Client: What surface of the target, a DUF1653 domain-containing protein from Desulfovibrio, does this 69-residue minibinder cover?

Target: MAAIYRHFKGNYYQVVGEGLDTRDDSPIIIYRTLYPSDYALFSRPKAEFLGLARLPDWREVRRFTPVHETELPGEARALLRDSLPLPAHHLPPAD

Starting binder: REDFRLIRRYLVSREVVERRGRPMARYILDDPEGPPPHELVLYFALDTMNPEYIEEFVEQVARRRLAAQ

Structure prediction before any mutation:
């Protein structure tokens, strides 16, 4: 189960939970930065979190790519908190 | 935890409800000084989320709305 991701721009994040958008009951992902930030918690629709982003060269890549904690830079690894169990069907499997 | 005073100012209700077969924490905030809609409803899946993050996230939402004014 992947709780740790790399954004396509290179920053690392930890997924901490799931919620619902009240307008259409669509799932959202709640995640935190693995770098210092005054506003370290974010939400995004789950479909966008798991979806593709288009780069300036028109390539499409995963917006967030699952990574193993051993792949984290030391500064990001030091910011990990105890992970919550997440059902694997909510997140893509790690490659 | 004492830093969550902002959510106490705006919090209308906090309840555990069942939705889509899952236990959810429902937060209802009323922020009359924020952008419309002034009422904000948030749902968090209790089977996937540490409650400490729920309260931290809700407090951060309140702080961001205050800072945007």
């Amino acid at each position: 189960m992947a709780a740790i991701y790399r954004h396509f721009k290179g920053n690392y994040y930890q997924v901490v939970g799931e919620g619902l958008d009240t307008r259409d009951d669509s799932p959202i992902i709640i995640y935190r930065t693995l770098y210092p930030s005054d506003y370290a918690l974010f939400s995004r629709p789950k479909a966008e979190f798991l979806g593709l982003a288009r780069l300036p060269d028109w390539r499409e890549v995963r917006r967030f790519t699952p990574v193993h904690e051993t792949e984290l830079p030391g500064e990001a690894r030091a910011l990990l908190r105890d992970s919550l169990p997440l059902p694997a069907h909510h997140l893509p499997p790690a490659d | 935890r004492e830093d969550f005073r902002l959510i106490r100012r705006y919090l209308v209700s906090r309840e555990v409800v069942e939705r889509r077969g899952r236990p959810m924490a429902r937060y209802i905030l009323d922020d009359p000084e924020g952008p419309p809609p002034h009422e904000l409803v948030l749902y968090f899946a209790l089977d996937t989320m540490n409650p400490e993050y729920i309260e931290e996230f809700v407090e951060q939402v309140a702080r961001r709305r205050l800072a945007a004014q």

Consultant: It covers an exposed strand edge around target Glu18 and Leu20, a hydrophobic patch formed by Val16, Ile30 and Leu41, and neighboring loops. A binder strand pairs with the edge, and a helix lies across the patch. All structures and outcomes here are computational estimates, and none has been measured. Each round is compared with the template, the best design so far.

Client: What do R22E, E56I and R63E do?

Consultant: Binder Arg22 and Glu56 form salt bridges with target Glu18 and Arg81 respectively; Glu56 also touches target Leu41, and Arg63 grazes target Tyr39. The set is predicted to destabilize the complex. No reliable pose emerges, perhaps because both bridges go and like charges meet at target Glu18.

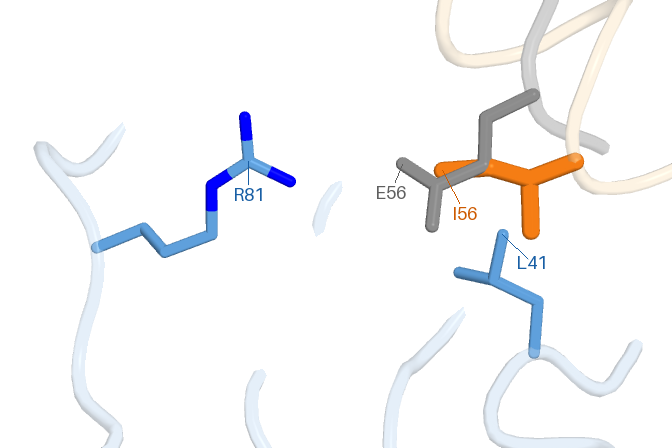
E56I beside target Leu41 and Arg81, with the old side chain gray, the new one orange and target residues blue. Only one of the repeated predictions is pictured each time, with dashes for its possible hydrogen bonds; a bond that most other predictions lack is treated as absent in the text.

Client: And E56D, Q60A and R64A?

Consultant: Besides Glu56, this alters binder Gln60, which hydrogen-bonds to the backbone of target Ala40 and Leu41, and Arg64, which rests on target Tyr39. The calculation disfavors it. The placement is uncertain, but shorter side chains may leave the helix with too little reach.

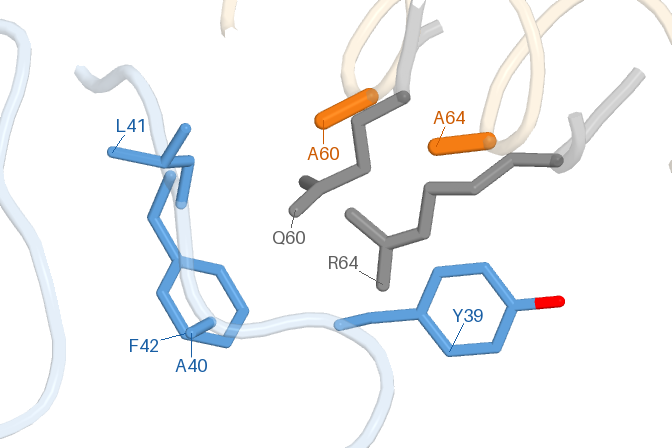
Q60A and R64A with target Tyr39, Ala40, Leu41 and Phe42.

Client: How about Y43V, F44A and A67D?

Consultant: Binder Tyr43 pairs its backbone with target Leu20 and lies against Leu20 and Thr22. Binder Phe44 covers target Ile30, and Ala67 brushes target Tyr39. These substitutions are predicted to be damaging. There is no dependable pose, though removing two rings plausibly costs hydrophobic packing.

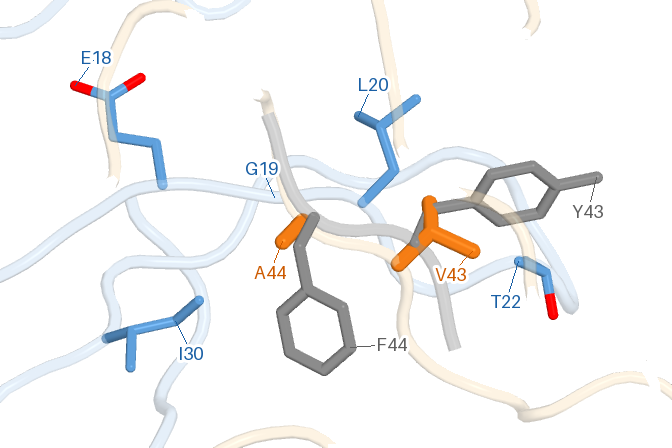
Y43V and F44A near target Leu20, Thr22 and Ile30.

Client: What of R22N, Y43H and E56Y?

Consultant: They replace the binder's partners for target Glu18, Leu20 and Arg81, and are predicted to be deleterious. The new contacts are unresolved; neutral replacements cannot keep either salt bridge, which may contribute.

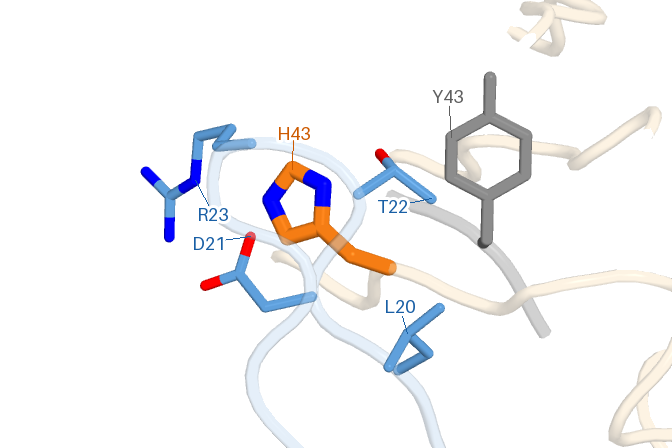
Y43H alongside target Leu20 through Arg23.

Client: Take R20D, Y53F and Q60R.

Consultant: Binder Arg20 touches target Leu20 and hydrogen-bonds to the Asp25 backbone. Binder Tyr53 contacts target Val16, Arg32 and Arg81, hydrogen-bonding to the last, while Gln60 holds the target backbone. This round is disfavored. It gives no trustworthy pose, and one possible cause is an acid placed near target Asp25.

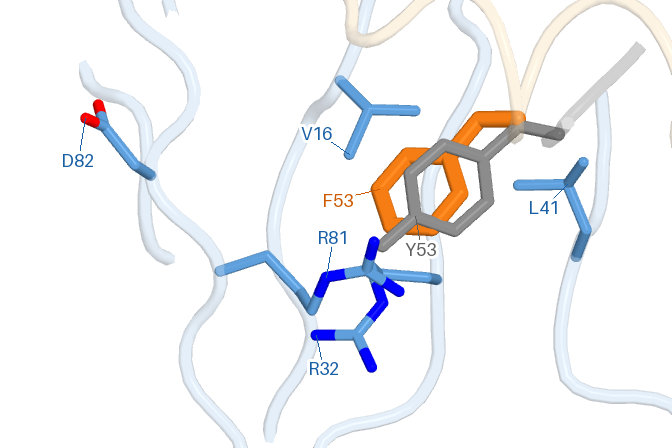
Y53F among target Val16, Arg32, Leu41 and Arg81.

Client: How do M24F, D47S and R63N fare?

Consultant: Binder Met24 rests on target Leu20, while Asp47 and Arg63 only skim target Pro85 and Tyr39. The trio is predicted to destabilize the complex, so the starting design remains the template. No clear pose forms, and the old contacts offer little explanation.

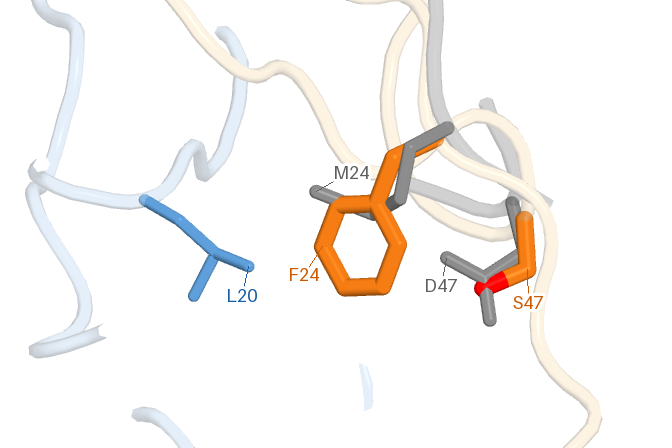
M24F and D47S, with target Leu20.

Client: What about M24F with N50S and A62V?

Consultant: Alongside Met24 on target Leu20, binder Asn50 lightly touches target Val16 and Leu84, and Ala62 has no lasting contact. This combination is predicted to stabilize the complex greatly and becomes the template. Binder Phe24 keeps the contact with target Leu20, Ser50 grazes target Leu84, and Val62 stays clear. Binder Arg20 and Met49 lose their packing on target Leu20 and Val16 respectively. The contacts do not explain the gain, and since M24F appears in the previous round too, it cannot take sole credit.

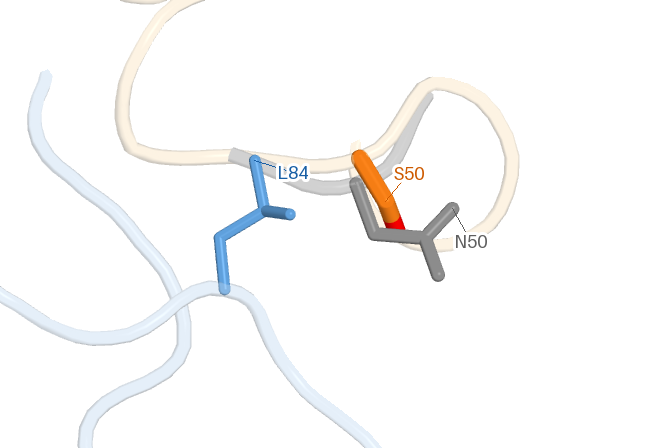
N50S next to target Leu84.

Client: What happens with I28T, E39R and Y53M?

Consultant: Binder Ile28 and Glu39 have no steady target partners. Binder Tyr53 now touches target Val16, Arg32, Arg81 and Ser83 and hydrogen-bonds to the Asp82 backbone. The round is predicted to be neutral, and the template stays. The pose shifts, binder Met53 meets target Val16 and Leu41, and binder Met49 regains target Val16. That packing may offset the lost hydrogen bond.

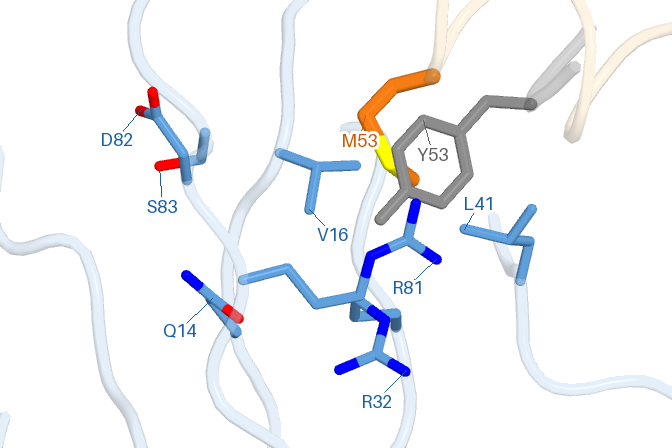
Y53M with target Val16, Arg32, Leu41 and Arg81 through Ser83.

Client: And R19I, Y43Q and F57Y?

Consultant: Binder Arg19 forms a salt bridge with target Asp25 and, like Tyr43, lies on target Leu20. Binder Phe57 sits against target Ile30, Leu41, Phe42 and Ser43. The calculation strongly disfavors the set. With no secure pose, I can only suspect the lost bridge and polar groups pushed against hydrophobic surface.

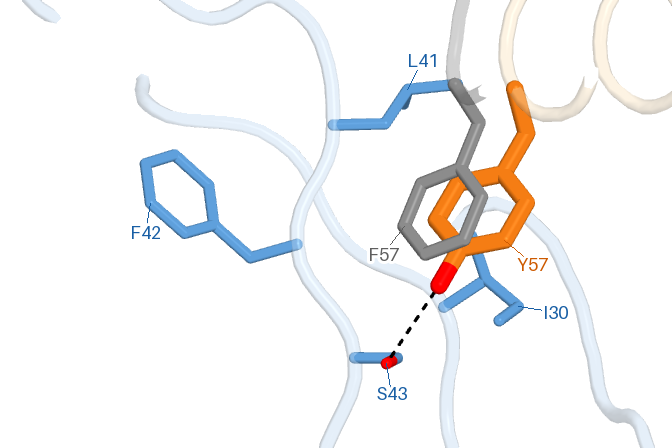
F57Y facing target Ile30, Leu41, Phe42 and Ser43.

Client: Consider R19K, F24Y and M49L.

Consultant: Binder Arg19 and Phe24 share target Leu20, with Arg19 also bridging to target Asp25, and Met49 covers target Gly17 and Ile30. Though conservative, these substitutions are predicted to be highly damaging. The binder takes a different pose, where its Lys19 and Tyr24 lack steady contacts and its Leu49 meets target Val16 and Leu41. Shape may therefore matter here as well as charge or hydrophobicity.

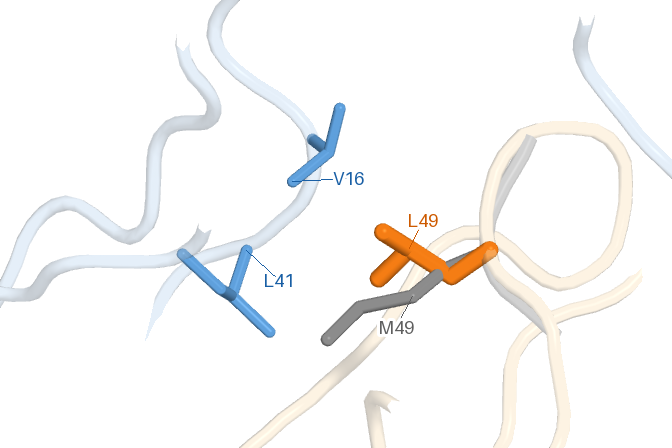
M49L near target Val16 and Leu41.

Client: What comes of R20D, A45N and Q60A?

Consultant: Binder Arg20 contacts target Asp25, Ala45 pairs its backbone with target Glu18, and Gln60 bonds to target Ala40 and Leu41. The round is predicted to be severely deleterious. No convincing pose appears; charge repulsion, crowding at the strand edge or missing hydrogen bonds could be responsible.

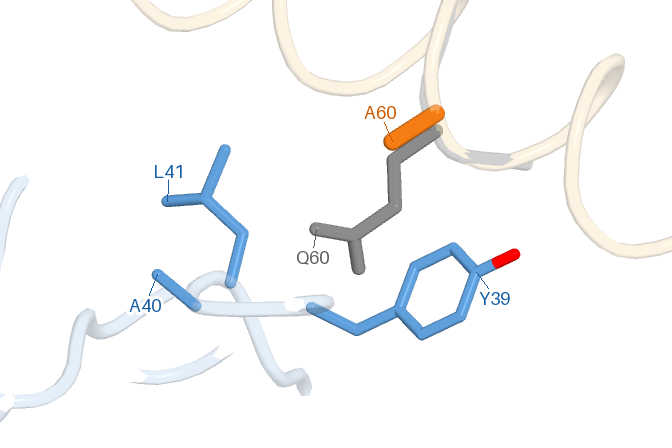
Q60A opposite target Tyr39, Ala40 and Leu41.

Client: How about R20M, T48V and F57P?

Consultant: Binder Thr48 hydrogen-bonds to the backbone of target Glu18 and touches Leu86 and His90. Binder Arg20 holds target Asp25, and Phe57 covers the hydrophobic patch. Together the substitutions are predicted to destabilize the complex sharply. The pose is unresolved, but valine lacks threonine's hydroxyl, and proline probably disrupts the helix.

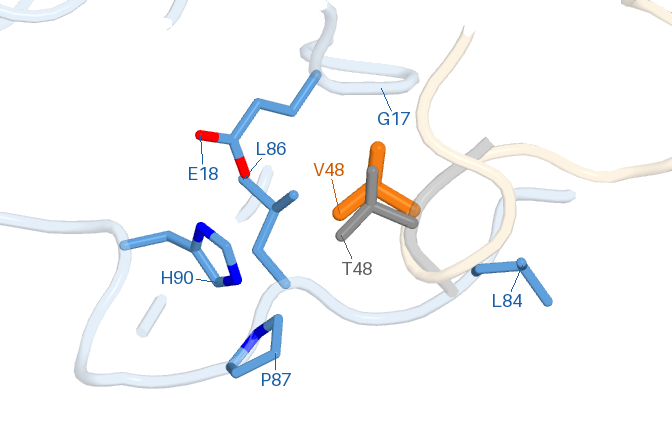
T48V near target Gly17, Glu18, Leu86 and His90.

Client: What about F4G, I28T and Y53M?

Consultant: Binder Phe4 and Ile28 make no regular target contact, while Tyr53 lies among target Val16, Arg32 and Arg81. This set is predicted to be advantageous and becomes the template. Binder Met53 contacts target Val16 and Arg81, and binder Met49 recovers target Val16, perhaps given room by the slimmer neighbor. The neutral round differs only in having E39R instead of F4G, so Gly4 may help, Arg39 may hurt, or both.

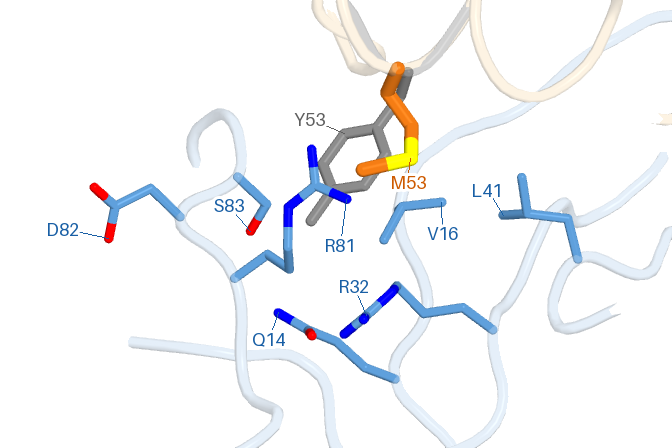
Y53M amid target Val16, Arg32, Leu41 and Arg81.

Client: And R5P, R8E and E39R?

Consultant: None of these binder residues steadily touches the target. The calculation disfavors the round. The replacements make no contacts either, so the cause may be indirect, such as proline straining a binder strand.

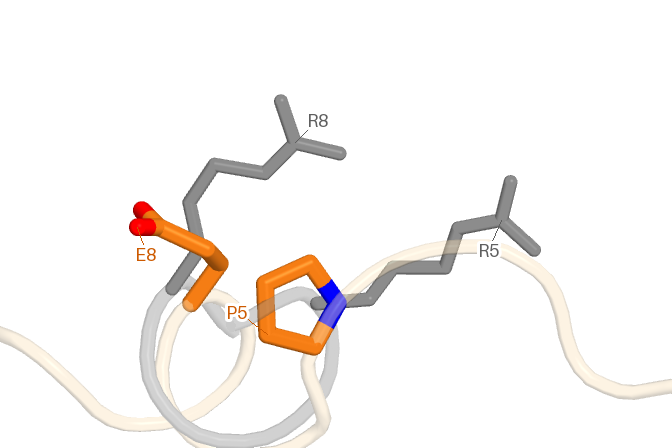
R5P and R8E, with no target residue close enough to draw.

Client: What do V41N, Y43I and S50V do?

Consultant: Binder Val41 touches target Thr22, Tyr43 lies on target Leu20 and Thr22, and Ser50 grazes target Leu84. The substitutions are predicted to be beneficial, and the template takes all three. Binder Asn41 makes backbone hydrogen bonds with target Thr22 and touches Arg23. Binder Ile43 keeps the tyrosine's contacts, and Val50 packs against target Leu84. Binder Phe24 and Leu42 also reach target Gly19, with Leu42 adding target Ile28. Longer, closer strand pairing is a likely reason, though no substitution is isolated.

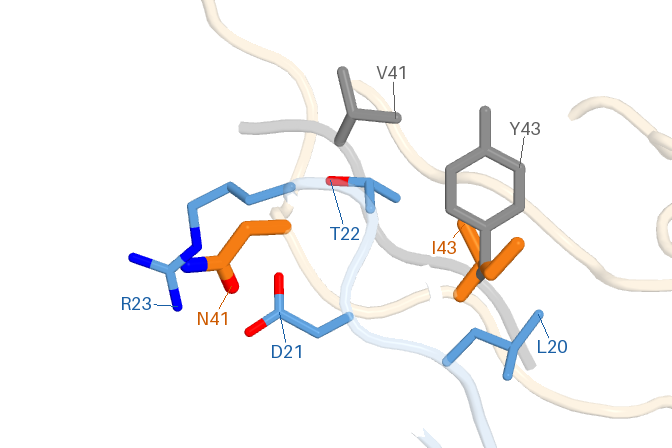
Y43I and V41N along target Leu20 through Arg23.

Client: How do F44L, D47K and M53I fare?

Consultant: Binder Phe44 covers target Ile30, Asp47 skims target Leu84, and Met53 touches target Val16, Arg32, Leu41 and Arg81. A strongly damaging effect is predicted. No pose is reliable, but branched side chains may fit the patch less well than the ring and flexible methionine.

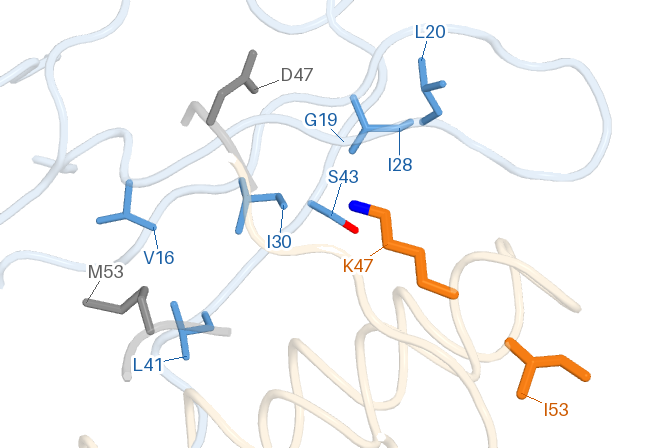
M53I and D47K, with target Val16, Ile30 and Leu41 among the residues drawn.

Client: And N41Q, E52K and F57L?

Consultant: Binder Asn41 pairs with target Thr22, Glu52 forms a salt bridge with target Arg81, and Phe57 covers target Ile30 and Leu41. The calculation heavily disfavors this round. The binder finds no firm placement; lysine may repel target Arg81, and leucine may underfill the patch.

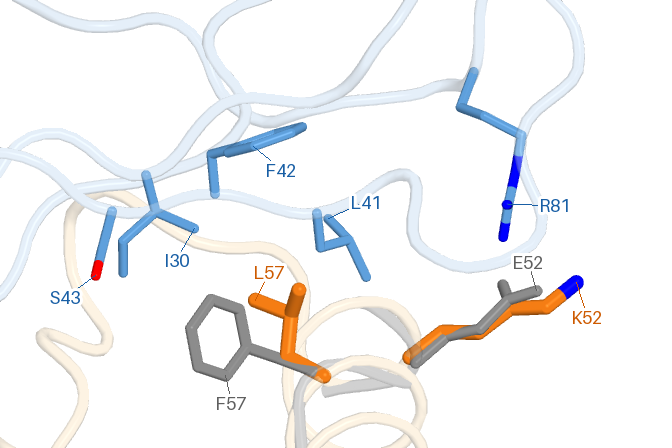
F57L and E52K near target Ile30, Leu41 and Arg81.

Client: Which design is best overall?

Consultant: The template carrying F4G, M24F, I28T, V41N, Y43I, N50V, Y53M and A62V. The calculation favors it greatly over the start and models its interface with confidence.

Final binder: REDGRLIRRYLVSREVVERRGRPFARYTLDDPEGPPPHELNLIFALDTMVPEMIEEFVEQVVRRRLAAQ

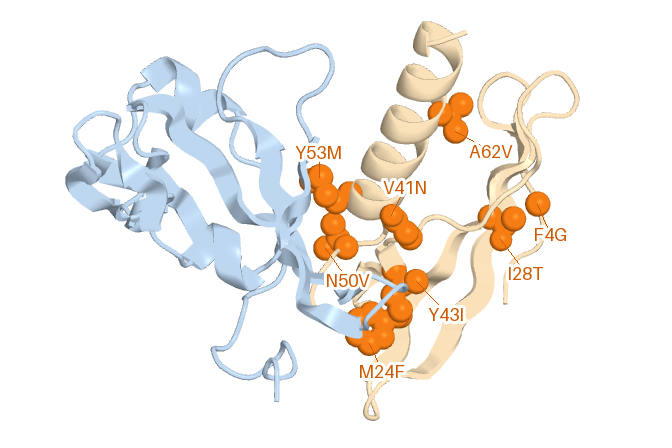
The final complex, with the target pale blue, the binder pale orange and side chains that differ from the start as orange spheres.

Client: So what does this target want from a binder?

Consultant: The predictions favor backbone pairing with target Glu18, Leu20 and Thr22, supplied by binder Ala45, Ile43 and Asn41, with the hydroxyl-bearing Thr48 alongside. They favor hydrophobic cover too: binder Phe24 and Ile43 over target Leu20; Leu42, Phe44, Met49, Met53 and Phe57 over the patch of target Val16, Ile30 and Leu41; and Val50 against target Leu84. Around the rim, they favor binder Arg19 for target Asp25, Glu52 and Glu56 for target Arg81, and Gln60 for the backbone of target Ala40 and Leu41.

They argue against reversing those charges, putting an acid at binder position 20, replacing binder Phe44 or Phe57, and introducing proline into the helix or a strand. Since every round combines substitutions, the evidence for any single position is tentative.